# Fitting a nanobody to PhiA, one change at a time

The patch that this nanobody covers on PhiA, a cell wall protein from Trichoderma, is mostly loops. They are rich in glycine, leaving backbone exposed among greasy side chains, and a few strand residues complete the site.

Target sequence: MKFQIISAVSLLLSSVTAAPPPALRTFDVMALHSASPIHFAQMSAARSGLFLNLPQQNATCKGESSGHATFYIANEELVLYSCEGEKQKVFVDRSGMGQGIVGYITGSQSLPRYGESKGWRVDKDKNLFFKDAGLIACPHSIDGSWRIWLGLGFTAPGGNKDCLGMSARTLDNKTPISCHYT

Starting nanobody: QVQLVESGGGLVQAGGSLRLSCAASGADFSDFLMTWFRQAPGKEREFVAAVRWSVGVTTYLPSVKGRFTISRDNAKNTVYLQMSSLKPEDTAVYYCGGRFLDEYGIPLGKEYWGQGTQVTVSS

Folding the sequences together gives this model.
Amino acid sequence: MKFQIISAVSLLLSSVTAAPPPALRTFDVMALHSASPIHFAQMSAARSGLFLNLPQQNATCKGESSGHATFYIANEELVLYSCEGEKQKVFVDRSGMGQGIVGYITGSQSLPRYGESKGWRVDKDKNLFFKDAGLIACPHSIDGSWRIWLGLGFTAPGGNKDCLGMSARTLDNKTPISCHYT
Amino acid sequence: QVQLVESGGGLVQAGGSLRLSCAASGADFSDFLMTWFRQAPGKEREFVAAVRWSVGVTTYLPSVKGRFTISRDNAKNTVYLQMSSLKPEDTAVYYCGGRFLDEYGIPLGKEYWGQGTQVTVSS
Repeated sequence: MKFQIISAVSLLLSSVTAAPPPALRTFDVMALHSASPIHFAQMSAARSGLFLNLPQQNATCKGESSGHATFYIANEELVLYSCEGEKQKVFVDRSGMGQGIVGYITGSQSLPRYGESKGWRVDKDKNLFFKDAGLIACPHSIDGSWRIWLGLGFTAPGGNKDCLGMSARTLDNKTPISCHYT
Repeated sequence: QVQLVESGGGLVQAGGSLRLSCAASGADFSDFLMTWFRQAPGKEREFVAAVRWSVGVTTYLPSVKGRFTISRDNAKNTVYLQMSSLKPEDTAVYYCGGRFLDEYGIPLGKEYWGQGTQVTVSS
């Protein structure tokens, strides 16, 4: 006669660890500058920079890309939207040597020496800022695009002339496509 | 090895003029953004002027625009800061520095700095 002792220890691991995080606001960015070549241009990301009117953003996406970049803000950091893969964080360099350069780092890359990633915000009118500074666009970049810089009052940041101020209007994107920008 | 050497600092009366030089050596500087900074006692280092070497595009701190002129001499690998209408508030150590840029004007990596030259403007 074999005694079968069935010890049923029901340890219900309730999911008390965390509720799902609240949905992040994911958004695209549109440049507003009436009567200019950048008016209504949507921002894209490539080669560690942000651009307007870039014909090909060279992203690897999990679906059909719009050709534009999608972002969210978490802990004051502007992040390129991706469901999987390495995180891509936007930084600025406000030093006189950086002159308002805007770029992004991928994964475990370090910020540049004077790079800052915290201070991104959207105001009540849905416009994107870094602390108290708005964005500007400088022409004659990759494939005739305009590169995004932080507006710090330099007349020709990085030796780039004819830059234009802009409003960086954030537009809700409730169906973002996961991309890795290269 | 890249080296930047400032010269031309000194004592000058208010309203006077002074010309600073930054001699560059140890690389091809055609894609270099050469920059002048200044640091007054107890203050942070402040951007003054820059020139993008290959194309000669210049940028100035607003408070010095019209009084200071940055220029370059490619044959001597030297950048100048011509300062005129000097004020006591222009008193500082002046540094040249810079970074290499790619073809799209994007700064590449390493910053280079000179040792500084003292400018003193007396009233």

Residues are numbered sequentially along each chain, without an antibody numbering scheme. Every structure and every effect on binding here comes from computation, not experiment. Each step makes one change to the incumbent, the best design so far.

## Step 1: T59L

The binder's Thr59, in CDR2, rests against the target's Phe154 and hydrogen-bonds to the backbone of its Ala156. Does T59L impair binding?

Prediction: Yes, binding is impaired.

The variant cannot be placed reliably on the target. Leucine has no hydroxyl, so losing the hydrogen bond is a likely cause.

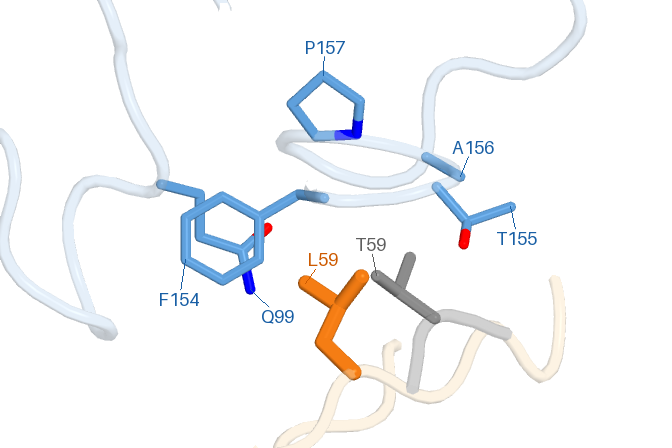
T59L near the target's Phe154, Thr155 and Ala156, with the old side chain gray, the new one orange and target residues blue. Dashes in these pictures mark polar contacts in a single prediction; only those that persist from model to model count as bonds in the text.

## Step 2: G105L

The binder's Gly105, in CDR3, grazes the target's Trp149, Gly158 and Asn160. How would you describe the impact of G105L on binding?

Prediction: Negative, most likely.

No dependable binding arrangement emerges. A side chain may crowd the target here, or deny CDR3 a bend that glycine allows.

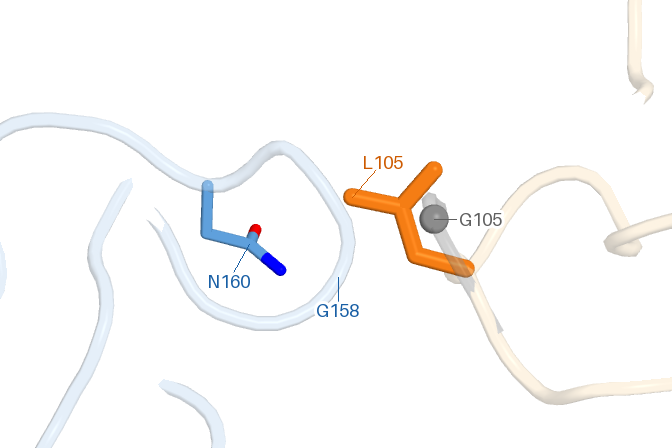
G105L beside the target's Gly158 and Asn160.

## Step 3: E111Q

The binder's Glu111, in CDR3, lies against the target's Met97 and Tyr114. Is the E111Q variant an improvement or a regression?

Prediction: A large regression.

The model cannot settle on a complex. Glutamine keeps the length but drops the charge, which suggests that the carboxylate matters, though the packing contacts do not show why.

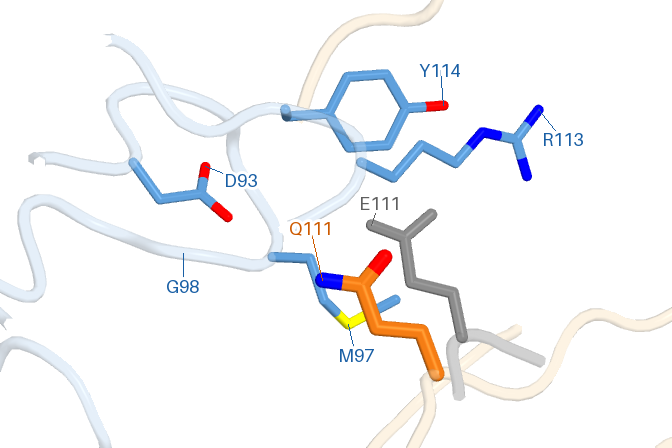
E111Q with the target's Asp93, Met97, Arg113 and Tyr114.

## Step 4: A50Y

The binder's Ala50, in CDR2, only brushes the target's Gln99. Does A50Y compromise recognition of the target?

Prediction: Yes, recognition is severely compromised.

The placement of the nanobody becomes uncertain. A space that holds a methyl group probably cannot take an aromatic ring.

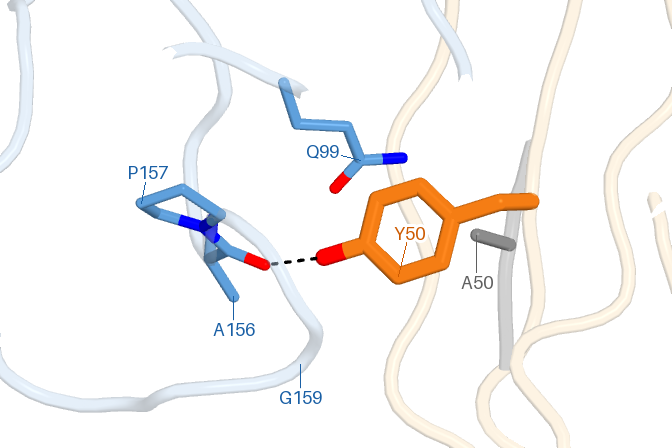
A50Y among the target's Gln99, Ala156, Pro157 and Gly159.

## Step 5: R99K

The binder's Arg99, in CDR3, leans on the target's Met97. With R99K, would the complex be more or less stable?

Prediction: Less stable.

Lysine keeps the Met97 contact and the positive charge. Arginine's longer reach and flat, hydrogen-bonding tip may better suit the target's nearby Asp93.

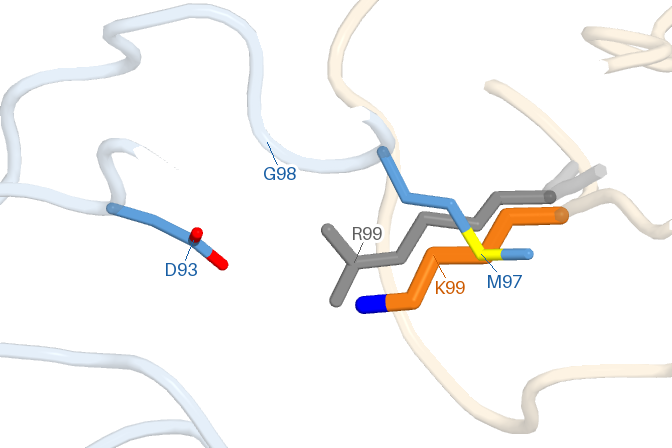
R99K with the target's Asp93, Met97 and Gly98.

## Step 6: I106V

The binder's Ile106, in CDR3, sits against the target's Ile101 and Arg147. Does I106V impair binding?

Prediction: No, it improves binding.

Valine keeps both contacts with one carbon fewer. Elsewhere, the binder's Arg52 gains a hydrogen bond to the backbone of the target's Gly158, and the backbone of the binder's Tyr104 gains one to the target's Asn160. The binder's Leu33 moves from the target's Gly158 to Gln99. The smaller side chain may let the surfaces settle together, and I106V joins the incumbent.

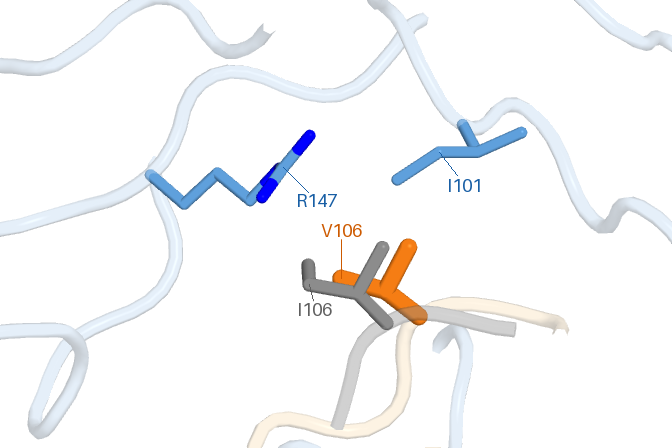
I106V beside the target's Ile101 and Arg147.

## Step 7: W53L

The binder's Trp53, in CDR2, has no consistent contact with the target. How would you describe the impact of W53L on binding?

Prediction: Positive, most likely.

Leucine makes no lasting contact either, so the contacts do not explain the gain. An indirect effect on CDR2's shape is possible. The incumbent now carries I106V and W53L.

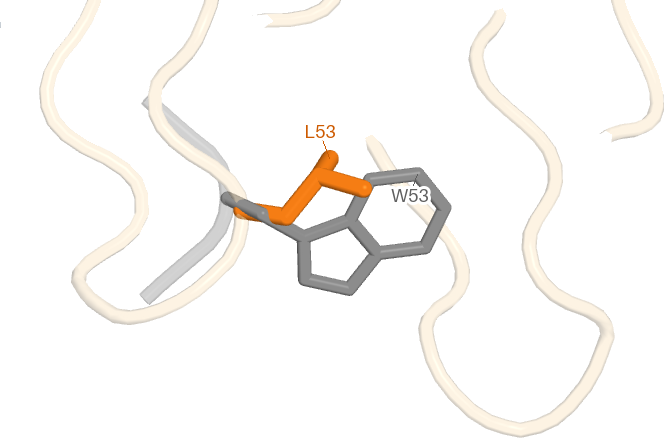
W53L, with no target residue close enough to draw.

## Step 8: E111D

The binder's Glu111 touches the target's Met97 and Tyr114, and now lies close to the like-charged Asp93. Is E111D an improvement or a regression over the incumbent?

Prediction: A regression.

Aspartate avoids that close approach and keeps Met97, but loses Tyr114. Taken with E111Q, this suggests that the position needs both glutamate's length and its charge.

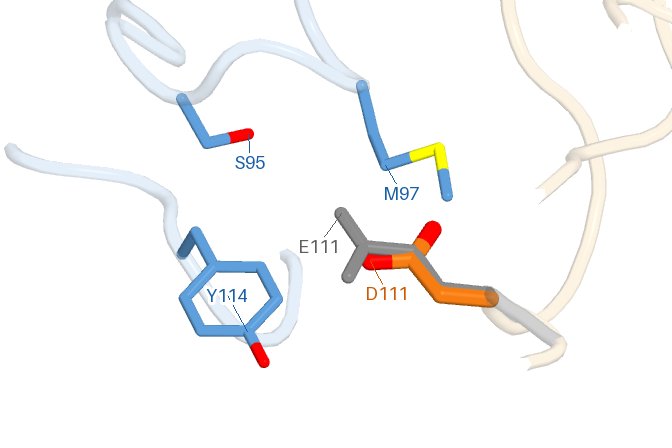
E111D with the target's Ser95, Met97 and Tyr114.

## Step 9: Y104I

The binder's Tyr104, in CDR3, covers the target's Ser141 and Ile142, while its backbone hydrogen-bonds to the target's Asn160. Does Y104I compromise recognition?

Prediction: Yes, and badly.

Isoleucine retains only Ile142, and the binder's Leu33 loses the target's Gln99. A broad ring seems to span this patch in a way that a short, branched side chain cannot.

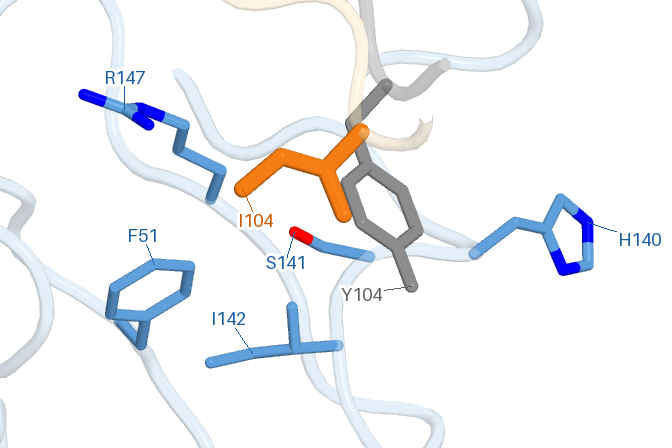
Y104I near the target's His140, Ser141, Ile142 and Arg147.

## Step 10: G98R

The binder's Gly98, in CDR3, skims the target's Met97. With G98R, would the complex be more or less stable?

Prediction: Less stable.

Arginine also only skims Met97, while the binder's Pro107 picks up the target's Gly98 and Trp149. The contacts leave the loss unexplained, but a side chain here may disturb the base of CDR3.

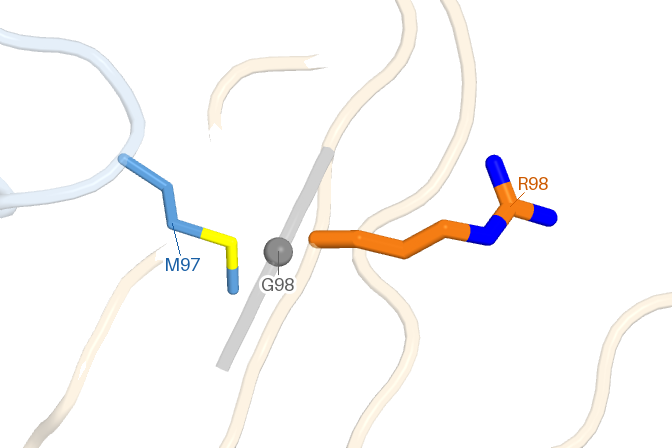
G98R beside the target's Met97.

## Step 11: G97R

The binder's Gly97, also in CDR3, makes glancing contact with the target's Met97. Does G97R impair binding?

Prediction: Yes, binding is greatly impaired.

No trustworthy model of the complex results. The binder's Phe37, Arg99, Glu111 and Trp113 already surround that methionine, probably leaving little room for more bulk.

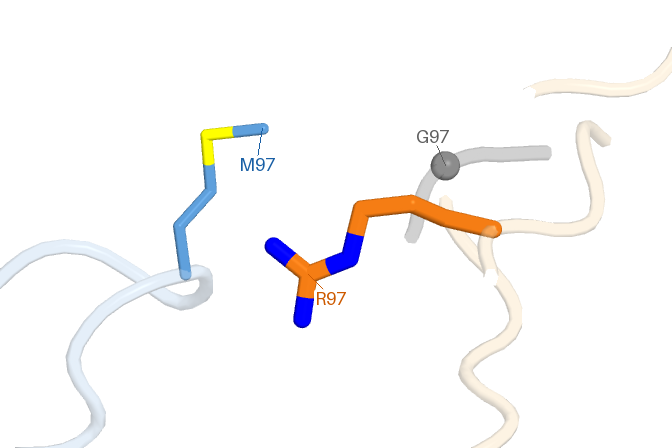
G97R beside the target's Met97.

## Step 12: G98S

G98S puts a small polar side chain where the binder's Gly98 skims the target's Met97. How would you describe its impact on binding?

Prediction: Negative, most likely.

Serine's contact stays marginal, though the binder's Leu101 and Pro107 now press on the target's Gly158 and Gly98, respectively. Since large and small replacements both lose ground, glycine's backbone freedom may be what counts.

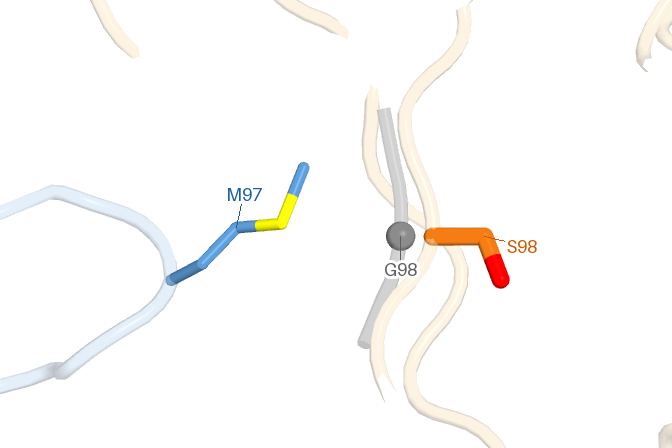
G98S beside the target's Met97.

## Step 13: G97L

G97L places a hydrophobic side chain where the binder's Gly97 brushes the target's Met97. Is this variant an improvement or a regression?

Prediction: A large regression.

Leucine does nestle against Met97, and the binder's Glu111 gains a salt bridge to the target's Arg113. But the binder's Arg99 loses its salt bridge to the target's Asp93, its Arg52 loses the bond to Gly158, and its Leu33 leaves Gln99. As with arginine, added bulk probably unseats the surrounding interface.

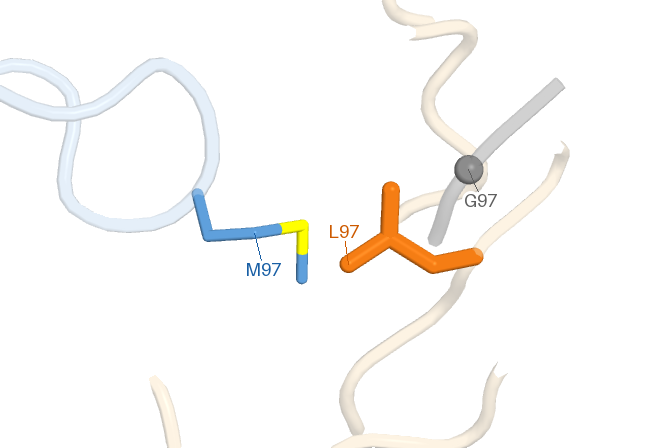
G97L beside the target's Met97.

## Step 14: T35W

The binder's Thr35, in CDR1, lightly touches the target's Met97. Does T35W compromise recognition?

Prediction: Yes, recognition is severely compromised.

Tryptophan makes fuller contact with Met97, but the binder's Leu33, Phe37 and Phe47 lose the target's Gln99, Gly96 and Phe154, respectively. The large ring likely acts as a wedge.

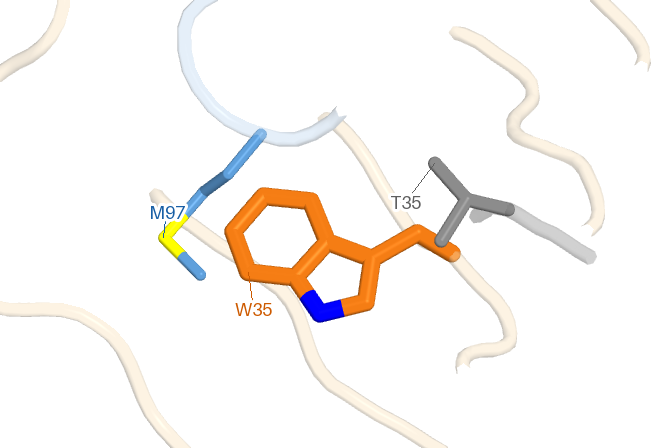
T35W beside the target's Met97.

## Step 15: L101V

The binder's Leu101, in CDR3, grazes the target's Gly158. With L101V, would the complex be more or less stable?

Prediction: More stable.

Valine has no persistent target contact, so no new interaction accounts for this. Its shorter, branched side chain may ease crowding or steady the loop. L101V joins I106V and W53L in the incumbent.

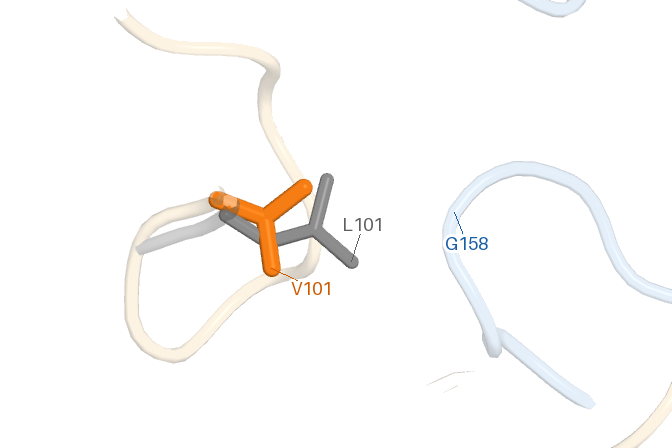
L101V near the target's Gly158.

## Step 16: P107G

The binder's Pro107, in CDR3, rests on the target's Ile101. Does P107G impair binding?

Prediction: Yes, binding is greatly impaired.

Glycine hardly reaches Ile101. New contacts elsewhere, including one between the binder's Leu108 and the target's Phe91, do not compensate. Proline probably supplies both a hydrophobic surface and a stiff loop.

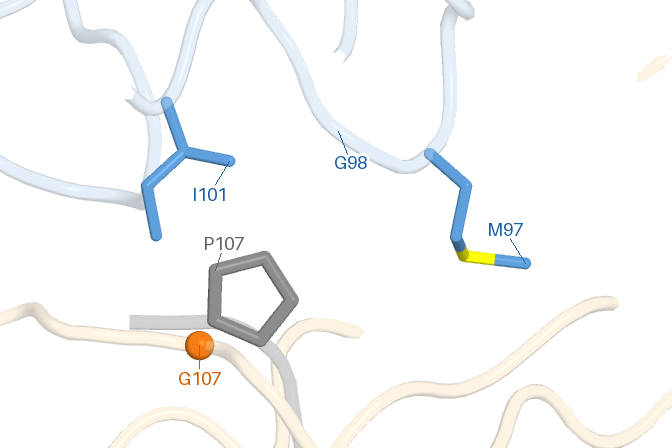
P107G with the target's Met97, Gly98 and Ile101.

## Step 17: P107D

P107D swaps the binder's proline ring, which lies against the target's Ile101, for a charged side chain. How would you describe its impact on binding?

Prediction: Strongly negative, most likely.

The nanobody shifts, and aspartate only brushes the target's Ile101 and Pro112. Despite some new contacts, the binder's Val106 loses the target's Ile101, and its Tyr104 loses Ser141 and Asn160. Like glycine, aspartate lacks the rigid, greasy ring that this spot appears to need.

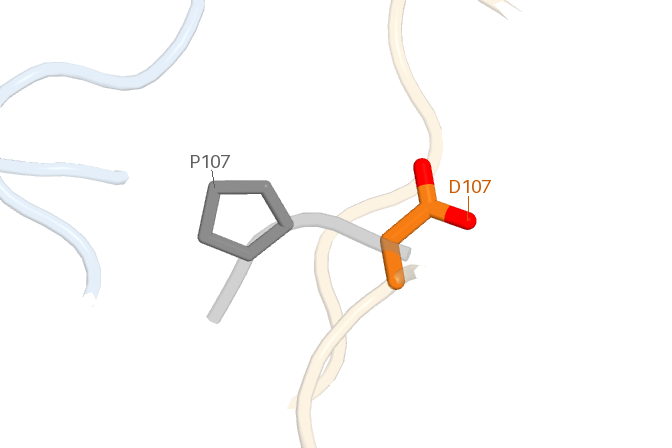
P107D with the old binder laid onto the new pose and no target residue close enough to draw.

## Step 18: G105R

G105R adds a long, charged side chain where the binder's Gly105 grazes the target's Trp149, Gly158 and Asn160. Is it an improvement or a regression?

Prediction: A large regression.

The nanobody changes position, and arginine finds no stable partner. The binder's Arg99 loses its salt bridge to the target's Asp93, which the like-charged binder Glu111 now approaches. The binder's Tyr104 also leaves the target's Ser141. As with leucine, crowding or loop strain is the likely cause.

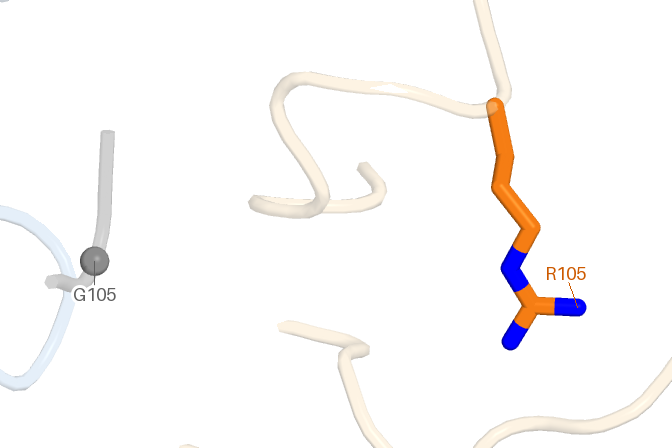
G105R with the old binder laid onto the new pose and no target residue close enough to draw.

## The resulting design

The best design carries W53L, L101V and I106V. Its interface is modelled with confidence, and it is predicted to bind far better than the starting nanobody.

Final sequence: QVQLVESGGGLVQAGGSLRLSCAASGADFSDFLMTWFRQAPGKEREFVAAVRLSVGVTTYLPSVKGRFTISRDNAKNTVYLQMSSLKPEDTAVYYCGGRFVDEYGVPLGKEYWGQGTQVTVSS

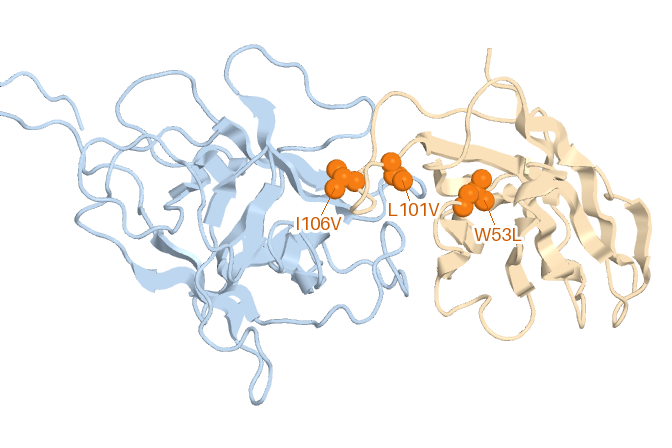
The whole final complex, with the target pale blue, the binder pale orange and the changed side chains as orange spheres.

## What PhiA wants from a binder

Around the target's Met97, the predictions favor a close-fitting cradle made of the binder's Phe37, Arg99, Glu111 and Trp113. Arginine suits position 99, where it pairs with the target's Asp93, and glutamate suits 111, where it reaches the target's Tyr114.

Along the target's loop from Phe154 to Lys161, the models favor hydrogen bonds from the binder's Arg52 and Thr59 to exposed backbone, flanked by hydrophobic Phe47, Val57 and Leu61. Of these binder positions, only 59 is tested directly.

In CDR3, they favor tyrosine at 104 over the target's Ser141 and Ile142, with compact valine at 106 and rigid proline at 107 against its Ile101. Smaller hydrophobic residues are also preferred at binder positions 53 and 101, though neither holds the target directly.

Above all, the predictions argue against filling apparent gaps. The binder's Gly97, Gly98 and Gly105 are best left as glycine, and Thr35 and Ala50 kept free of large rings. On this surface, a new contact can cost the ones that already hold the complex together.